User: Oily side chains gain from burial, while charged ones need partners to repay the loss of water. How can a nanobody satisfy both on an SMI1/KNR4 family protein from Xanthomonas?

The target is: MSEISDLIELISSRRDCIVLPVAREAEISSHLPADLKSFYEVCGGVELFTHAEYPLAVSAPNELHLSNEVIVGEINLGDITDSWVIVATGRSDEYVSLDTGAERLGWCYDSFWDRHGVAGSCPVIARSFSEFLRKSVECAGQRYYWLADGFQSYGDAYDD

The starting nanobody is: QVQLQESGGGLVQAGGSLRLSCAASGRTPILKSMGWFRQAPGKEREFVTAIYLLDGTTNYADSVKGRFTISRDNAKNTAYLQMNSLKPEDTAVYYCAGSPFFYSLEEGIADYWGQGTQVTVSS

Folding the sequences together gives this model.
Amino acid sequence: MSEISDLIELISSRRDCIVLPVAREAEISSHLPADLKSFYEVCGGVELFTHAEYPLAVSAPNELHLSNEVIVGEINLGDITDSWVIVATGRSDEYVSLDTGAERLGWCYDSFWDRHGVAGSCPVIARSFSEFLRKSVECAGQRYYWLADGFQSYGDAYDD
Amino acid sequence: QVQLQESGGGLVQAGGSLRLSCAASGRTPILKSMGWFRQAPGKEREFVTAIYLLDGTTNYADSVKGRFTISRDNAKNTAYLQMNSLKPEDTAVYYCAGSPFFYSLEEGIADYWGQGTQVTVSS
């Protein structure tokens, strides 16, 4: 059984989570990692823990906006962030980016307003969408897992 | 950072109509819902209506059903509230609200707020 299918079944069983219907008219970019494409085959996004202090809206396929366009207001900055898209949004200026670049395809970053694109303050919080989704579901809305005590990132986005 | 700006408030006699507008600017692509709340003097702010931008579904508080209609113009990032058959008890400051979540507004939770526009219904 695929991890994505198991996670969607778990999410759909919770009263505080919502699985949105498949977006059949959306074009799915060839740039996306395979697990995110599989996710969009079975839903049009999810909303996690909507009544908790740390809710999370996972983007629909037509809502994978360039992170720099949303957060900075510009694109094509000549920076590693140029390939990042918003994959999830929390309350007010809380963003998670997913990398669509070939080298780090599917890596996820803490793109909160005060961390996005700031060397030394922009951790890699997952190396795949599936990992990001699983860890987010496991935290049950108690805290974003990358903010929890004991979280060990894969390093900063700007580290080699 | 989504900014919301209301317009169209004012003074109207009971039985009359007003149309409010709410223009969204800034990071508008992240909005999934827009709506209105209102607050009368000395009372808690209450939900009035919401529209879900993905599918156009609307929800209304019982006190305004049949009299108020919410609509949207996605090209202009604007939501509209048509208020008909106004009553003195509709007097309040009306706040535009927005959320990156589908069902947040009807539960009284909004992430972005306008500054408010006064609606006064005289008897």
């Amino acid at each position: 059984m695929s991890e994505i299918s198991d996670l969607i079944e778990l999410i759909s069983s919770r009263r505080d989570c919502i699985v949105l219907p498949v977006a059949r008219e959306a074009e799915i970019s060839s740039h996306l990692p395979a697990d995110l494409k599989s996710f969009y085959e079975v839903c049009g996004g999810v909303e996690l823990f909507t009544h908790a202090e740390y809710p999370l809206a996972v983007s629909a396929p037509n809502e994978l906006h360039l992170s720099n366009e949303v957060i900075v207001g510009e694109i094509n900055l000549g920076d590693i962030t140029d390939s990042w898209v918003i994959v999830a949004t929390g309350r007010s200026d809380e963003y998670v980016s997913l990398d669509t670049g070939a080298e780090r395809l599917g890596w996820c970053y803490d793109s909160f307003w005060d961390r996005h694109g700031v060397a030394g303050s922009c951790p890699v919080i997952a190396r795949s969408f599936s990992e990001f989704l699983r860890k987010s579901v496991e935290c049950a809305g108690q805290r974003y897992y990358w903010l929890a005590d004991g979280f060990q990132s894969y390093g900063d986005a700007y580290d080699d | 950072q989504v900014q919301l700006q209301e317009s169209g408030g004012g003074l109207v006699q009971a039985g009359g109509s007003l149309r409010l507008s709410c223009a969204a600017s800034g990071r508008t692509p992240i909005l999934k819902s827009m709506g209105w709340f209102r607050q009368a003097p000395g009372k808690e702010r209450e939900f009035v209506t919401a529209i879900y931008l993905l599918d156009g579904t609307t929800n209304y508080a019982d006190s305004v059903k049949g009299r108020f209609t919410i609509s949207r113009d996605n090209a202009k990032n604007t939501a509209y509230l048509q208020m008909n058959s106004l009553k003195p008890e509709d007097t309040a400051v009306y706040y535009c609200a927005g959320s990156p979540f589908f069902y947040s507004l009807e539960e009284g939770i909004a992430d972005y707020w306008g500054q408010g526009t006064q609606v006064t219904v005289s008897s």

Model: Each trial changes the binder and compares it with the parent sequence, the best so far, which initially has no reliable placement on the target. Structures and outcomes alike are computed by a structure prediction model, not measured. Numbering is sequential along each chain.

User: If F to Y at position 102, I to W at 109 and D to R at 111 were the only differences, would binding remain the same?

Model: No, it is predicted to decrease. These CDR3 changes add bulk and reverse a charge, but neither design docks convincingly, so contacts offer no explanation.

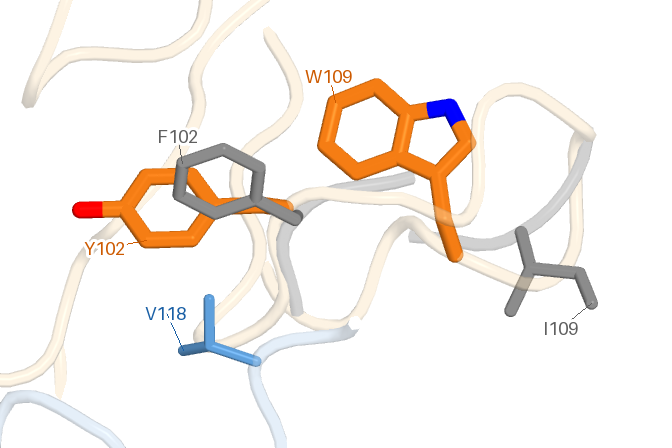
F102Y and I109W near target V118, with the old binder overlaid on the new pose; old side chains are gray, new ones orange and target residues blue. Throughout, dashed lines are the polar contacts of just the one model drawn; the text goes by what most predictions agree on, which may be fewer bonds.

User: Does the variant with P to W at position 29 bind more tightly?

Model: No, less tightly in the model. Replacing this CDR1 proline with a large aromatic ring leaves the placement uncertain and the cause unknown.

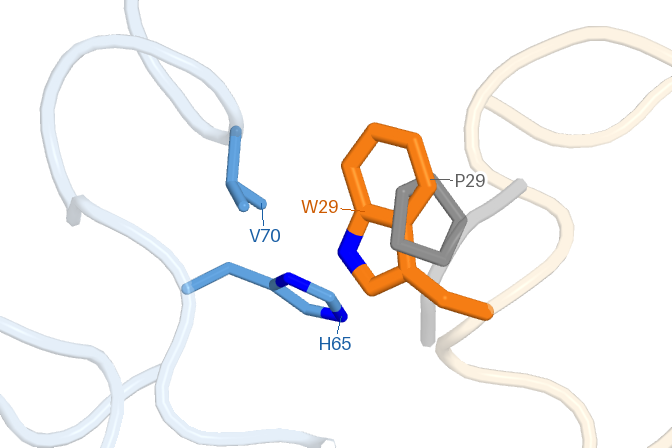
P29W with target H65 and V70.

User: Are F to E at position 101, S to A at 104 and Y to L at 112 likely to make the binder stickier?

Model: No, it is predicted to be less sticky. CDR3 loses aromatic surface and gains an acid, again without a trustworthy pose to interpret.

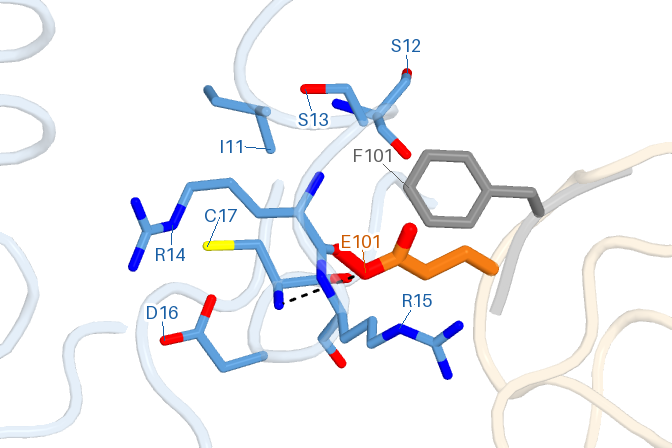
F101E near target residues I11 to C17, with the old binder overlaid on the new pose.

User: What's the effect of P to L at position 29, I to T at 30 and K to R at 32?

Model: Strongly positive in the prediction, and a well-defined pose appears. In CDR1, L29 lies against target H65, E69 and V70, its backbone hydrogen-bonding to H65. T30 rests on target V70 and Y95. R32 forms salt bridges with target E47 and E63 and a hydrogen bond to the V58 backbone. This trial cannot apportion the credit, and all three changes carry forward.

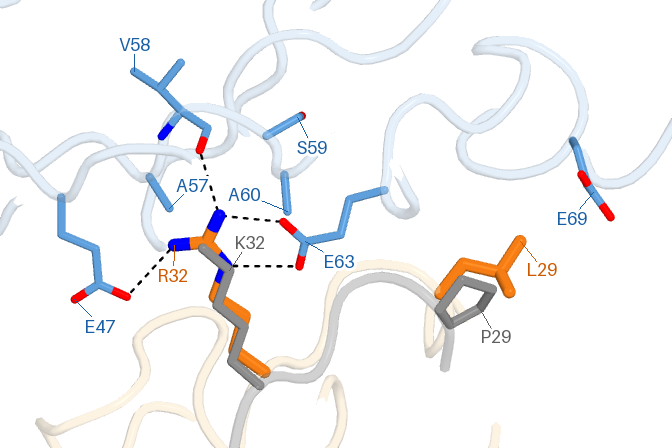
K32R and P29L with target E47, V58, E63 and E69.

User: Are R to V at position 32, L to F at 54 and S to W at 99 expected to increase affinity?

Model: No, a large decrease is expected, and the pose becomes unreliable. Valine cannot supply R32's salt bridges. Bulk also grows at CDR2's L54, which lay against target E63, and CDR3's S99, which only grazed target R91, so the blame may be shared.

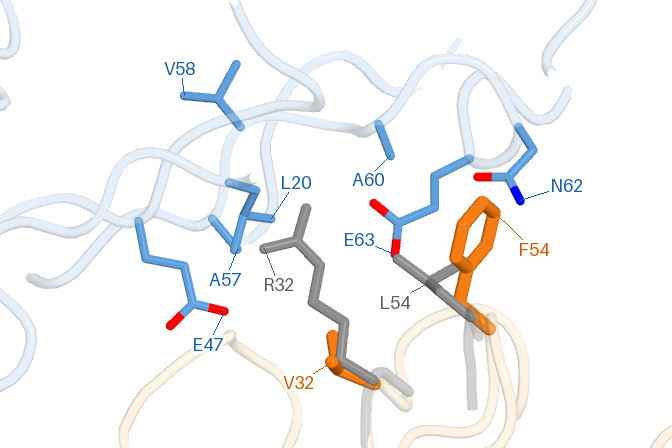
R32V and L54F overlaid on the parent's pose, with target E47, V58 and E63.

User: With only R to F at position 32, would binding stay the same?

Model: No, predicted binding falls sharply, with no dependable pose. Phenylalanine is large but offers no charge to target E47 and E63, suggesting that bulk is insufficient.

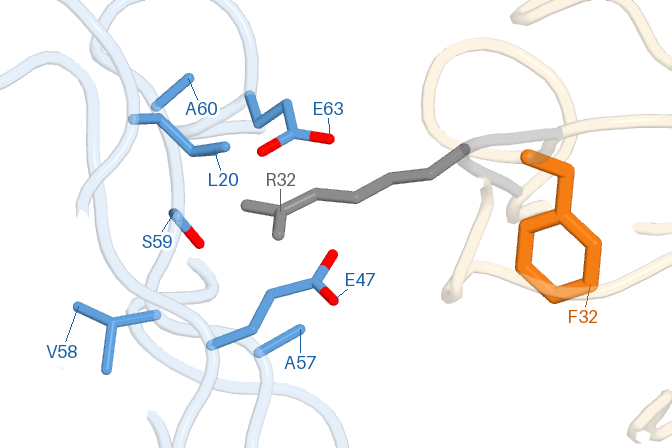
R32F overlaid on the parent's pose, with target E47, V58 and E63.

User: Does R to S at position 32 give tighter binding?

Model: No, the modelled binding is far weaker, and the placement is again uncertain. Serine can hydrogen-bond, but is uncharged and probably too short to reach arginine's partners.

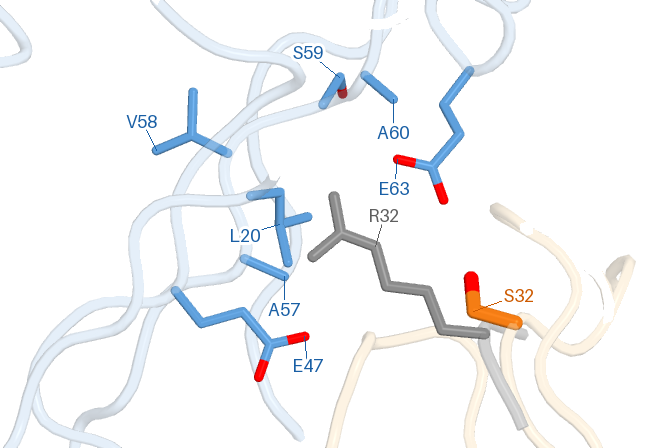
R32S overlaid on the parent's pose, with target E47, V58 and E63.

User: Is R to K at position 32 likely to make it stickier?

Model: No, it is predicted to be much less sticky. Lysine keeps the salt bridge to target E63 but loses E47 and the V58 backbone. Binder R27 also trades packing on target D93 for a hydrogen bond to the V70 backbone. Charge alone seems inadequate: arginine's broad guanidinium group can engage several partners at once. R32 stays.

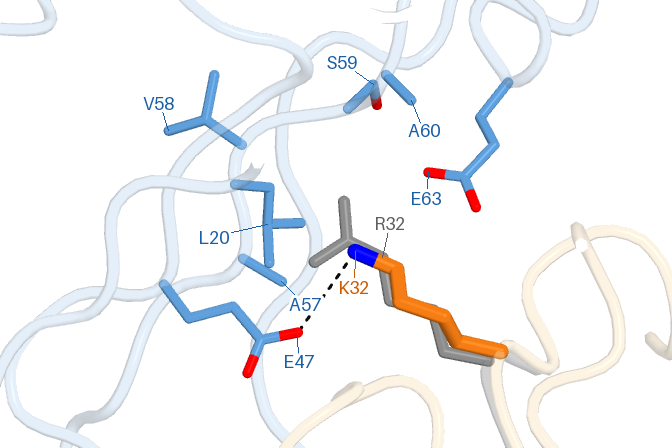
R32K with target E47, V58 and E63.

User: What does F to L at position 102 do to binding?

Model: The predicted effect is positive. Leucine keeps the packing and backbone hydrogen bond with target E47, though it loses L20 in this model. Binder T30 now meets target T89, R32 packs against E47, and Y112 hydrogen-bonds to D93. The smaller side chain may let the loops settle better. L102 joins the parent sequence.

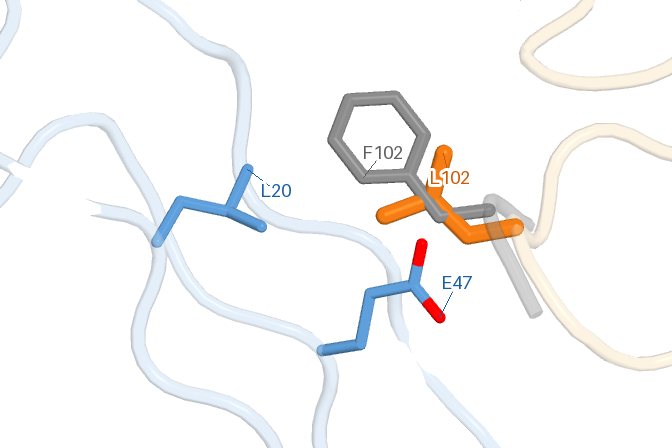
F102L with target L20 and E47.

User: Should S to T at position 99, Y to L at 103 and Y to I at 112 raise affinity?

Model: No, a decrease is expected. T99 gains a hydrogen bond to target R91, and L103 still touches target I18. However, I112 and binder Q1 both lack the parent's hydrogen bonds to target D93. Those losses may contribute, but no change is isolated.

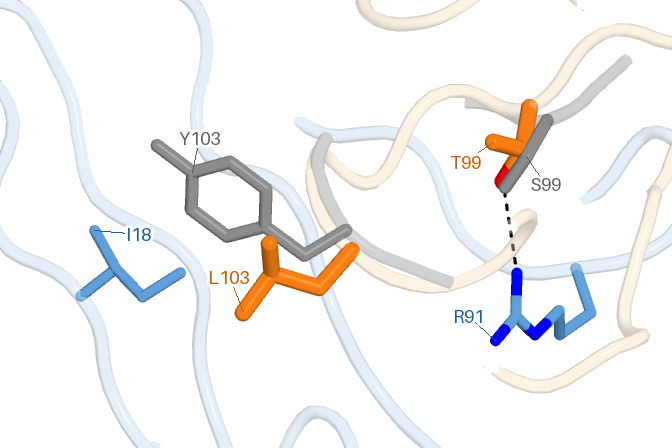
Y103L and S99T with target I18 and R91.

User: Would binding be unchanged with P to K at position 100?

Model: No, it is computed to decrease. Proline rested on target T89, whereas lysine lies along R91 and hydrogen-bonds to the S92 backbone. Binder T30 loses target Y95, and Y112 loses D93. Placing like charges together, or loosening CDR3, may outweigh the new bond.

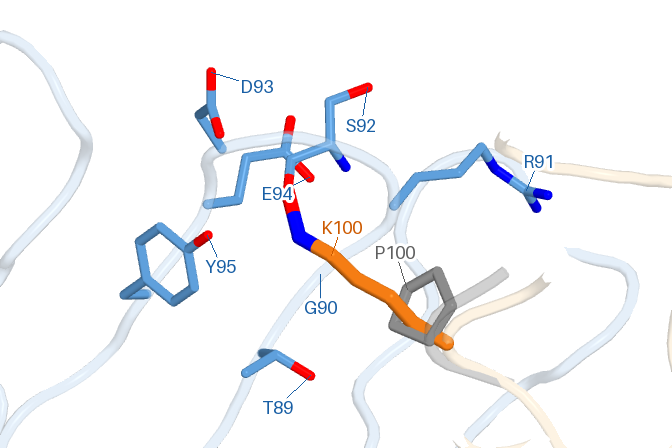
P100K with target T89, R91 and S92.

User: Does the variant with R to G at position 32, F to I at 101 and E to K at 107 bind more tightly?

Model: No, far less tightly by prediction, with no credible pose. Glycine removes R32's polar network, F101's ring had nestled among target E47, P55, L56, A57, G90 and R91, and E107 had hydrogen-bonded to target H51. Given the earlier trials, losing R32 could suffice.

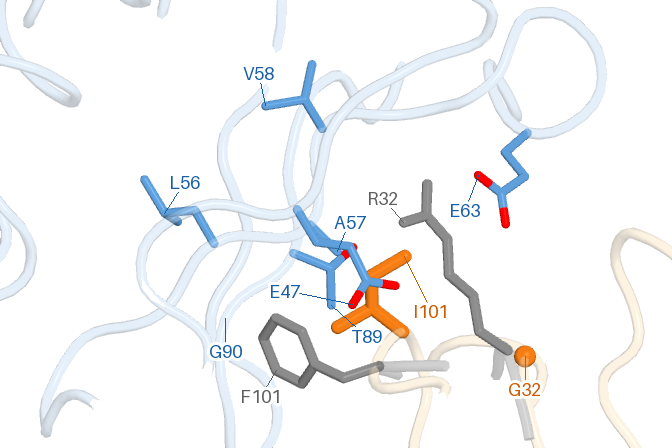
F101I and R32G overlaid on the parent's pose, with target E47, L56, A57 and E63.

User: Are Y to H at position 52, T to S at 57 and Y to N at 112 likely to make it stickier?

Model: Yes, it is predicted to be stickier, although the contacts don't show why. CDR2 positions 52 and 57 make no lasting target contact before or after, and N112 gives up the hydrogen bond to target D93, which therefore seems dispensable. All three carry forward.

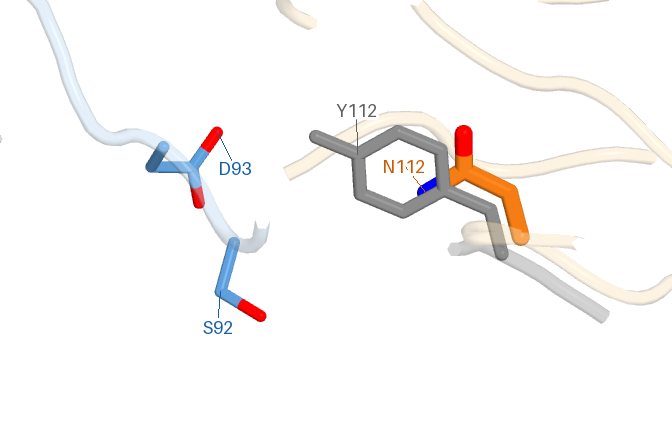
Y112N with target S92 and D93.

User: What's the effect of L to G at position 29, F to V at 101 and Y to M at 103?

Model: Strongly negative in the model, and the pose becomes doubtful even with R32 present. L29 had covered target H65, E69 and V70, F101 the patch around A57, and Y103 I18. Shrinking them together probably sacrifices too much packing.

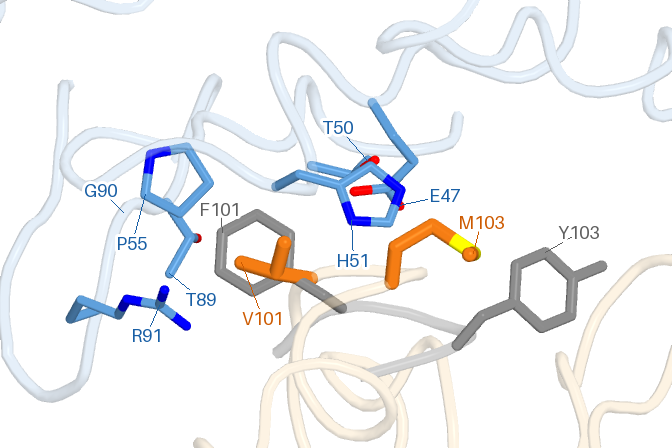
F101V and Y103M with target E47, P55, G90 and R91.

User: Is T to I at position 30 expected to increase affinity?

Model: No, little change is expected. Both branched side chains sit against target T89 and Y95, suggesting that threonine's hydroxyl matters little. The parent sequence keeps T30.

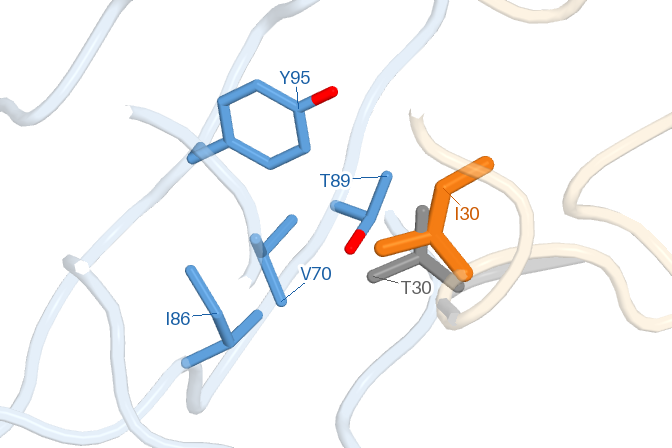
T30I with target T89 and Y95.

User: Which design is best overall, and what does this target want?

Model: The best carries L29, T30, R32, H52, S57, L102 and N112, and has a confident interface and far better predicted binding than the start.

Its sequence is: QVQLQESGGGLVQAGGSLRLSCAASGRTLTLRSMGWFRQAPGKEREFVTAIHLLDGSTNYADSVKGRFTISRDNAKNTAYLQMNSLKPEDTAVYYCAGSPFLYSLEEGIADNWGQGTQVTVSS

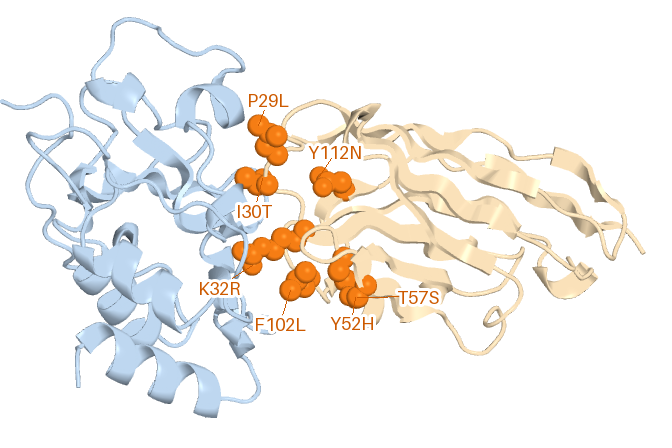
The final complex, with the target pale blue, the binder pale orange and side chains differing from the start as orange spheres.

The predictions most clearly favor arginine at binder position 32, spanning target E47, E63 and the V58 backbone. Around it they favor leucine at 102, proline at 100, and threonine or isoleucine at 30. Binder L29, F101 and Y103 provide hydrophobic and aromatic packing, though their individual importance is unresolved. Modelled polar pairs complete the interface: binder R27 with target D93, E107 with H51, and S104 and D111 with R91.

The predictions argue against replacing R32, even with lysine, putting lysine at 100, or shrinking 29, 101 and 103 together.